The starting design is a helical minibinder of 75 residues that sits with its third and fourth helices against a largely helical surface of its target, a beta-lactamase. Nothing here comes from experiment: the structures and the effects on binding are all computational predictions.

Target sequence: MRIFLALFLFFNSLFALSELEEGLKLCEANKFDKAYEIFKNLCEKDISKACFSLAFMHESAKGVSKDLNQAYKFYDKACKLGLPNACSNMALLLQNQGYKNEALLAFNKACTLGESLSCNNIALFYEKEKDGQMASSFYKRSCDLKNARACYQLGSLYDKGELVKASIKSALAFYSKSCTLGFGEACYLLGRYNQLEKQDLTKAKRYFGMACDQKHQEACAAYKELNSKDIELY

Starting design: MDIREKIDELKNGDLSDEEKIELFKELLEELEESDDPDLDDLIEDGRFAFLIWFLRGGINDDDIYKRFSNLFQRR

On the binder's third helix, Phe48, Leu51 and Leu55 cover a hydrophobic patch that includes the target's Leu24, Cys27, Phe32, Phe52 and Phe56, while Ile52 rests against target Glu28. Binder Arg47 forms a salt bridge with target Glu59, and binder Arg56 pairs with target Glu21 and Glu28. The fourth helix meets more polar ground, placing Asp62 and Lys66 beside target Leu117, and Tyr65, Phe72 and Gln73 against target Asn89, Glu59 and Asn96, respectively. This design is the first running best, and each variant is built on the running best and compared with it.

Once lysine is introduced in place of Glu44, together with valine in place of Gln73, the design is predicted to become a far weaker binder. Glu44 grazes target Ser60 and Lys62, and Gln73 lies against target Asn96, but the variant cannot be placed on the target with confidence. The new lysine may be repelled by Lys62, and the β-branched valine may suit the helix poorly. The two effects cannot be separated.

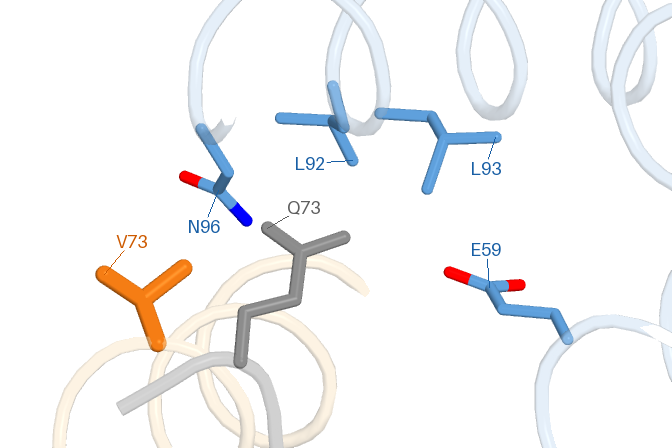
Valine (orange) in place of Gln73 (gray), overlaid on the earlier pose, with target Glu59, Leu92, Leu93 and Asn96 in blue. Only one of the repeated predictions is pictured each time, with dashes for its possible hydrogen bonds; the text counts only contacts that most of the models share.

In our computational screen, lysine in place of Ile52 is predicted to weaken binding greatly. The isoleucine leans on target Glu28 at the edge of the hydrophobic patch. A lysine might seem a natural partner for that glutamate, yet no reliable complex emerges, which suggests that a close nonpolar fit matters more here than complementary charge.

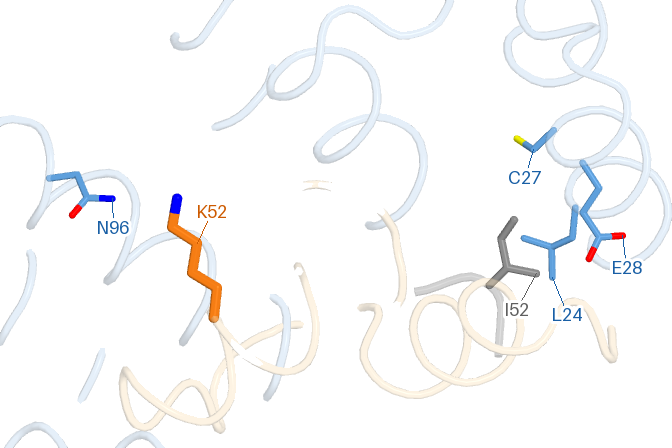
Lysine in place of Ile52, overlaid on the earlier pose near target Leu24, Cys27 and Glu28.

If we introduce methionine in place of Gln73, we can expect binding to hold about steady. Methionine lies against target Asn96 just as glutamine does, so the binder's amide appears dispensable. The substitution is not kept.

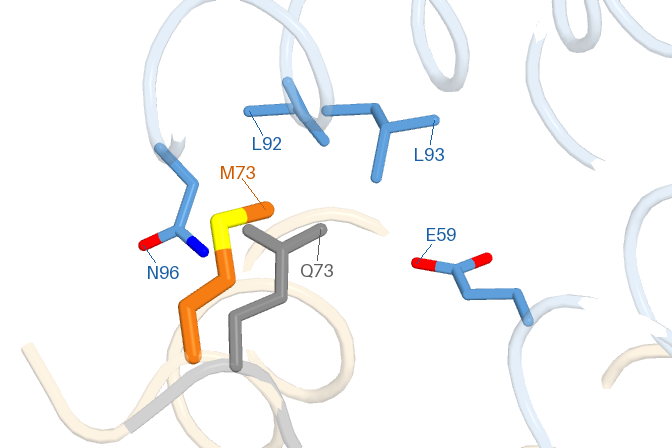
Methionine in place of Gln73, with target Leu92, Leu93 and Asn96.

For valine in place of Ile52 with asparagine in place of Arg56, the computed effect is strongly unfavorable for binding. Both side chains become shorter, and the design finds no dependable pose. Valine may fall short of Ile52's contact with target Glu28, while neutral asparagine cannot reproduce the arginine's salt bridges to target Glu21 and Glu28. Either could account for the loss.

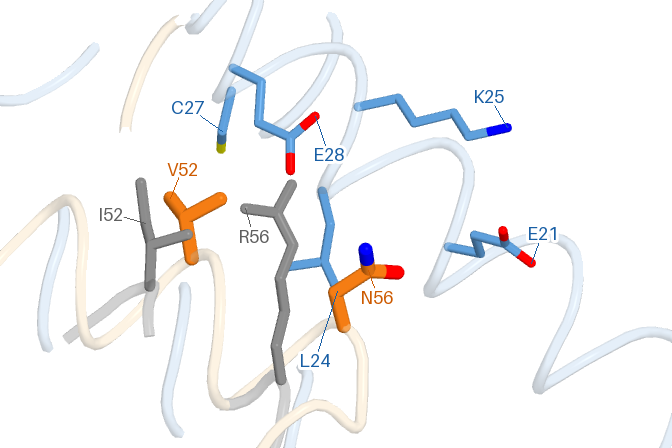
Valine in place of Ile52 and asparagine in place of Arg56, with target Glu21, Leu24 and Glu28.

In comparison to the running best, the binder carrying isoleucine in place of Glu44 shows a predicted gain in affinity. Like the glutamate, isoleucine only brushes target Ser60 and Lys62, but it also just reaches target Phe56. Elsewhere, binder Tyr65 gains a hydrogen bond to target Ser88. A nonpolar side chain plausibly extends the hydrophobic face of the helix, though such light contacts are a partial explanation at most. This design becomes the running best.

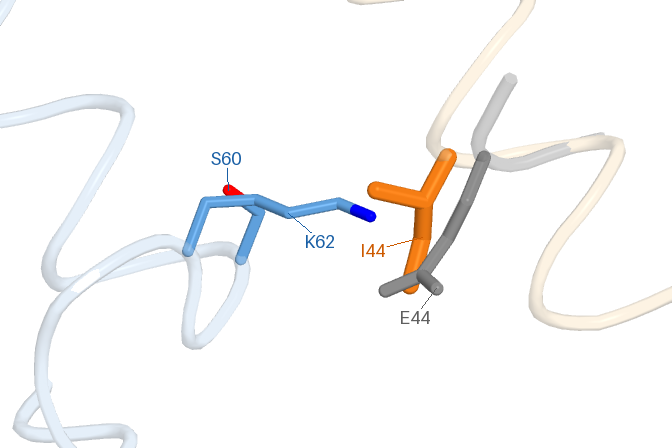
Isoleucine in place of Glu44, beside target Ser60 and Lys62.

Once glutamate stands in place of Arg47, the design becomes a much weaker binder in the calculations, with no trustworthy placement on the target. The arginine lies along target Phe56 and pairs with target Glu59. Glutamate offers less surface to the ring and would set one carboxylate against another, a likely source of repulsion.

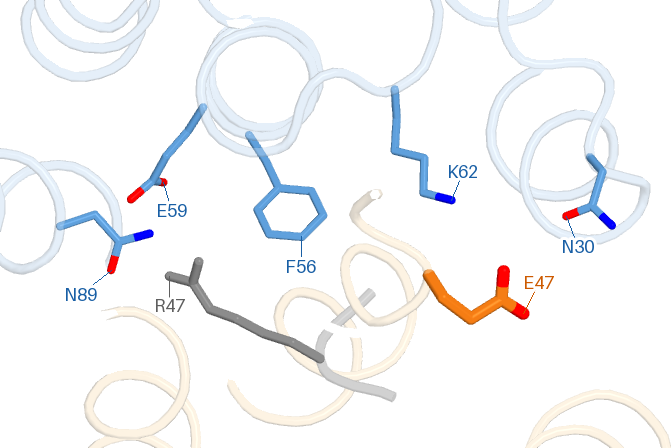
Glutamate in place of Arg47, overlaid on the earlier pose near target Phe56 and Glu59.

The screen predicts that tyrosine in place of Arg56 weakens binding severely. Arginine does two jobs here, covering target Leu24 while its guanidinium group bridges target Glu21 and Glu28. Tyrosine has nonpolar surface to offer but no positive charge, and its rigid ring may fit badly between the acids. How this variant would sit is uncertain.

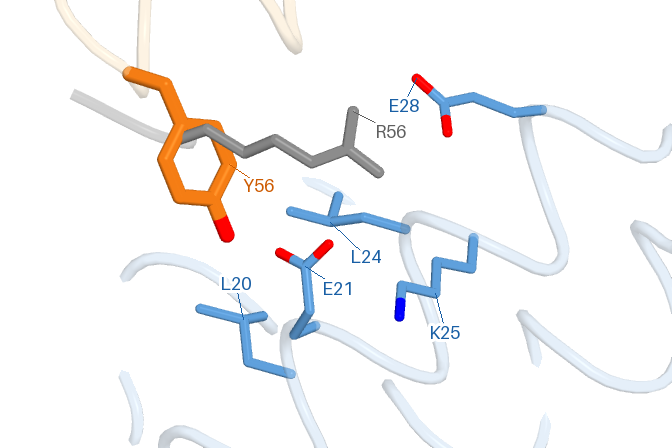
Tyrosine in place of Arg56, overlaid on the earlier pose near target Glu21, Leu24 and Glu28.

If we put phenylalanine in place of Ile52 and lysine in place of Arg56, the prediction is far looser binding. In the running best, Ile52 fits against target Leu24 and Glu28, next to the salt bridges of Arg56, whereas the variant yields no convincing complex. Phenylalanine may be too bulky, and lysine keeps the charge without arginine's reach or its spread of hydrogen bond donors. Conserving the general chemical class at both positions is evidently not enough.

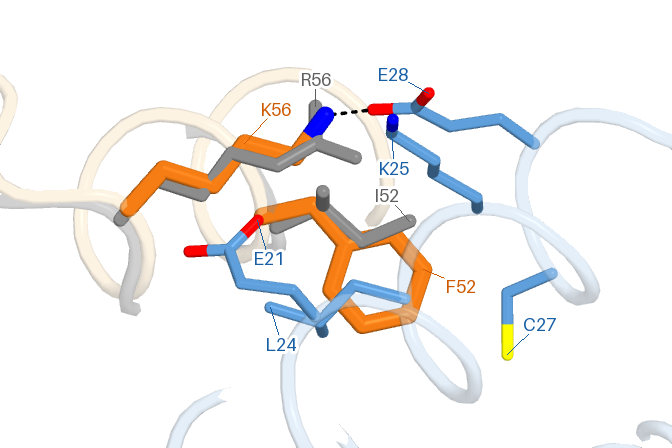
Phenylalanine in place of Ile52 and lysine in place of Arg56, with target Glu21, Leu24 and Glu28.

With tryptophan in place of Phe48 and asparagine in place of Tyr65, the modelled effect on binding is roughly neutral. Tryptophan keeps the phenylalanine's contacts with target Cys27, Phe32 and Phe56, extends to Met57 and Lys62, and forms a hydrogen bond with Ser60. Asparagine, however, gives up the tyrosine's hydrogen bonds to target Ser88 and Asn89 and most of its contact with Leu117. A gain at one site may offset a loss at the other, or both may matter little. Neither substitution is carried forward.

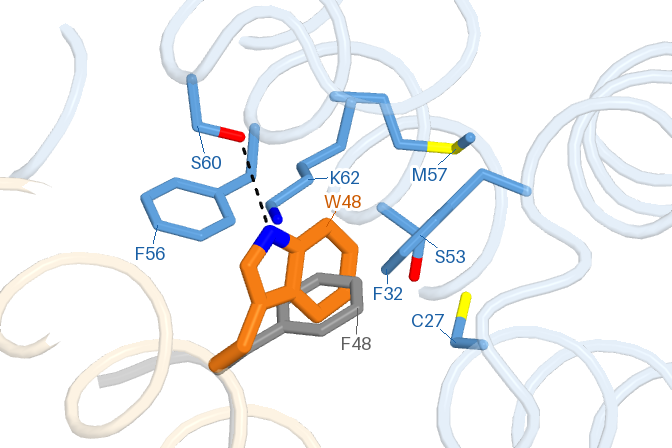
Tryptophan in place of Phe48, among target Cys27, Phe32, Phe56, Met57 and Ser60.

Compared with the running best, the binder carrying tyrosine in place of Ile52 and serine in place of Asp62 shows a large loss of predicted affinity. No credible pose is found. The tyrosine ring may crowd target Leu24 and Glu28, where isoleucine fits. Serine would relieve the aspartate's closeness to the like charge of target Glu115, but might forfeit its hydrogen bonds to target Ser116 and Asn147, so neither substitution can be singled out.

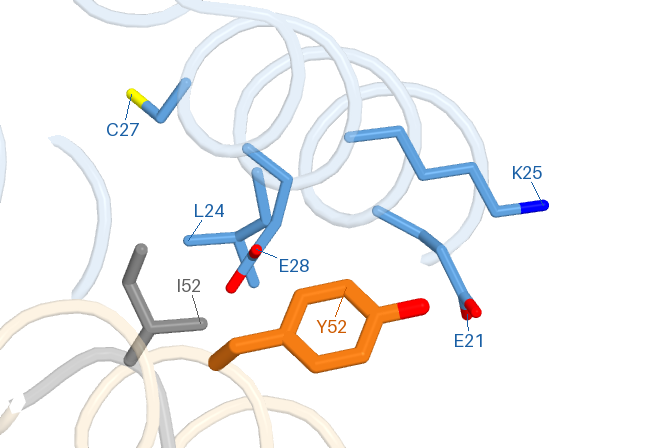
Tyrosine in place of Ile52, with target Leu24, Cys27 and Glu28.

Once aspartate is introduced in place of Arg56, the design is expected to bind far more weakly. A short acid replaces the long cation that pairs with target Glu21 and Glu28 and covers Leu24. Attraction presumably turns to repulsion, and the binder no longer takes up a well-defined position.

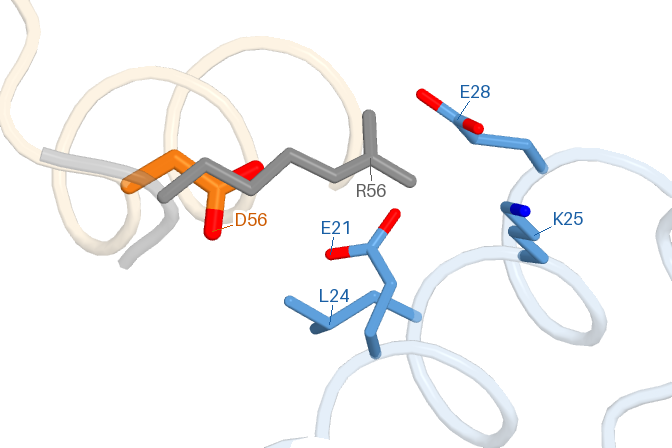
Aspartate in place of Arg56, overlaid on the earlier pose near target Glu21, Leu24 and Glu28.

In the screen, aspartate in place of Asn60 with valine in place of Phe72 is predicted to weaken binding. In a binder loop, the aspartate turns a glancing contact with target Asn85 into a hydrogen bond. Valine, though, scarcely reaches target Ser60, whereas the phenylalanine ring lies across both Glu59 and Ser60. Binder Ile52, Arg56 and Tyr65 also lose, respectively, contact with target Leu24, packing against Glu21 and the hydrogen bond to Ser88. The ring may help seat the whole binder, although the loop substitution could also be responsible.

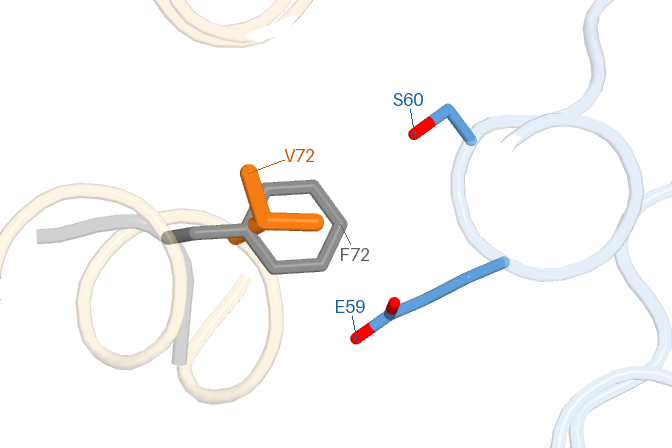
Valine in place of Phe72, beside target Glu59 and Ser60.

If we introduce arginine in place of Leu51, we see much looser binding in the prediction. Leucine nestles against the rings of target Phe52 and Phe56, in the middle of the hydrophobic patch. The variant cannot be positioned reliably, probably because a long, charged side chain is costly to bury there.

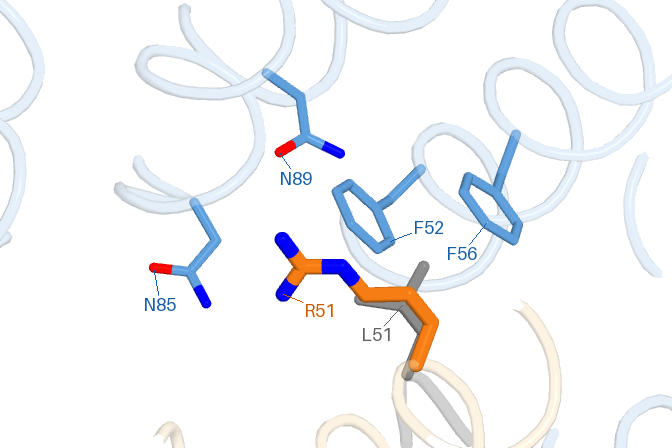
Arginine in place of Leu51, with target Phe52, Phe56, Asn85 and Asn89.

For glutamate in place of Lys66, the computed effect is strongly favorable for binding. Both side chains rest on target Leu117, but glutamate adds a salt bridge to target Arg149. Reversing the charge appears to match the fourth helix to this basic spot while preserving the packing. On the first helix, binder Lys11 also gains a hydrogen bond to the backbone of target Glu28. The running best now carries Ile44 and Glu66.

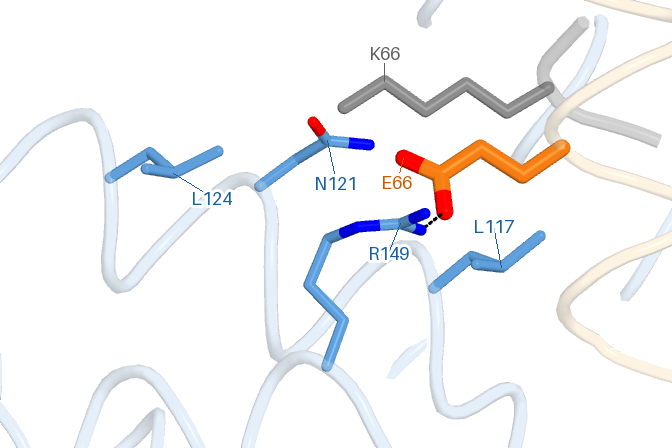
Glutamate in place of Lys66, with target Leu117 and Arg149.

Relative to the running best, the binder carrying serine in place of Phe54 shows essentially no change in predicted affinity. Phenylalanine lies against target Asn85, while serine makes no lasting contact with the target. An aromatic ring on this polar residue seems to contribute little. The running best retains Phe54.

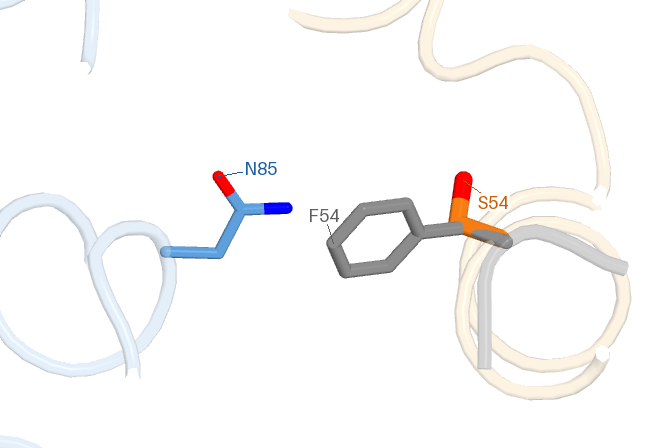
Serine in place of Phe54, near target Asn85.

Once tyrosine is introduced in place of Arg47, along with glutamine in place of Phe54, the design is predicted to become a far tighter binder. In the running best, Arg47 still lies on target Phe56 but no longer pairs with Glu59. Tyrosine keeps that contact, and an aromatic ring may serve it better than an unpaired charge. Glutamine only grazes target Asn85, where the phenylalanine rests more fully. Meanwhile binder Phe48 reaches target Met57 and binder Asp62 gains packing and a hydrogen bond with target Asn147, although binder Leu55 loses touch with target Leu24. The credit belongs to the pair, and both substitutions join the running best.

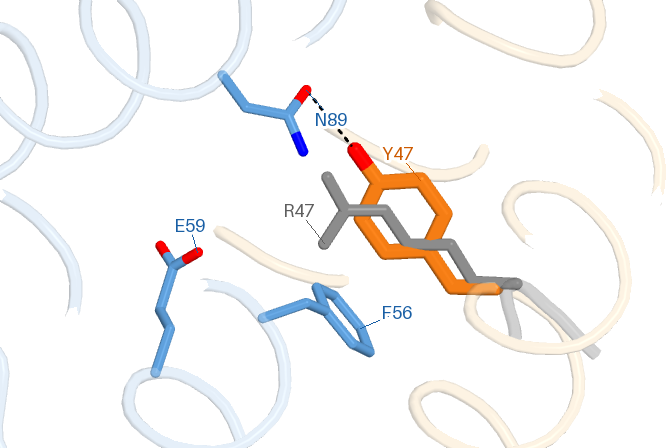
Tyrosine in place of Arg47, with target Phe56, Glu59 and Asn89.

In our screen, phenylalanine in place of Gln73 is predicted to leave binding about unchanged. The ring stays against target Asn96 and reaches Leu92 and Leu93, but loses the hydrogen bond that glutamine now makes to Asn96. Binder Asp62 also gains packing against target Ser116 and a hydrogen bond to the backbone of Leu117. The added contacts bring no clear benefit, and Gln73 stays.

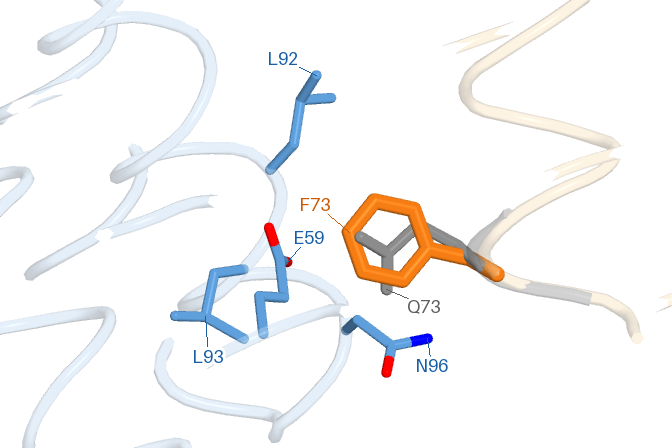
Phenylalanine in place of Gln73, with target Leu92, Leu93 and Asn96.

The best design overall carries isoleucine in place of Glu44, tyrosine in place of Arg47, glutamine in place of Phe54 and glutamate in place of Lys66. It is predicted to bind far better than the starting design, and its interface is modelled with confidence.

Final design: MDIREKIDELKNGDLSDEEKIELFKELLEELEESDDPDLDDLIIDGYFAFLIWQLRGGINDDDIYERFSNLFQRR

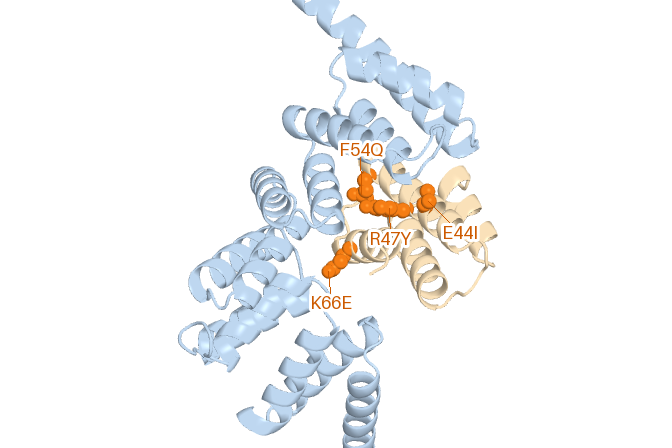
The whole final complex, with the target in pale blue, the binder in pale orange and the side chains that differ from the start as orange spheres.

Against this target, the predictions favor a binder whose third helix presents a well-fitted hydrophobic face. That means an aromatic residue at position 48 against target Cys27, Phe32 and Phe56, leucine at 51 against target Phe52 and Phe56, and isoleucine at 52 beside target Leu24 and Glu28. Isoleucine at 44 extends this face, as does tyrosine at 47, which is assessed only alongside glutamine at 54. Arginine is favored at 56, where it can span target Glu21 and Glu28. Every design that replaces Ile52 or Arg56 fares far worse, although several of them change a second residue as well.

On the fourth helix, the predictions favor glutamate at 66 to meet target Arg149. Binder Asp62 and Tyr65 supply hydrogen bonds and Phe72 supplies packing, though their separate contributions are untested, while positions 54 and 73 tolerate quite different side chains. The changes to avoid are a positive charge at 51 or 52, an acid at 47 or 56 facing the target's glutamates, and probably a bulky ring at 52 or a small side chain at 72.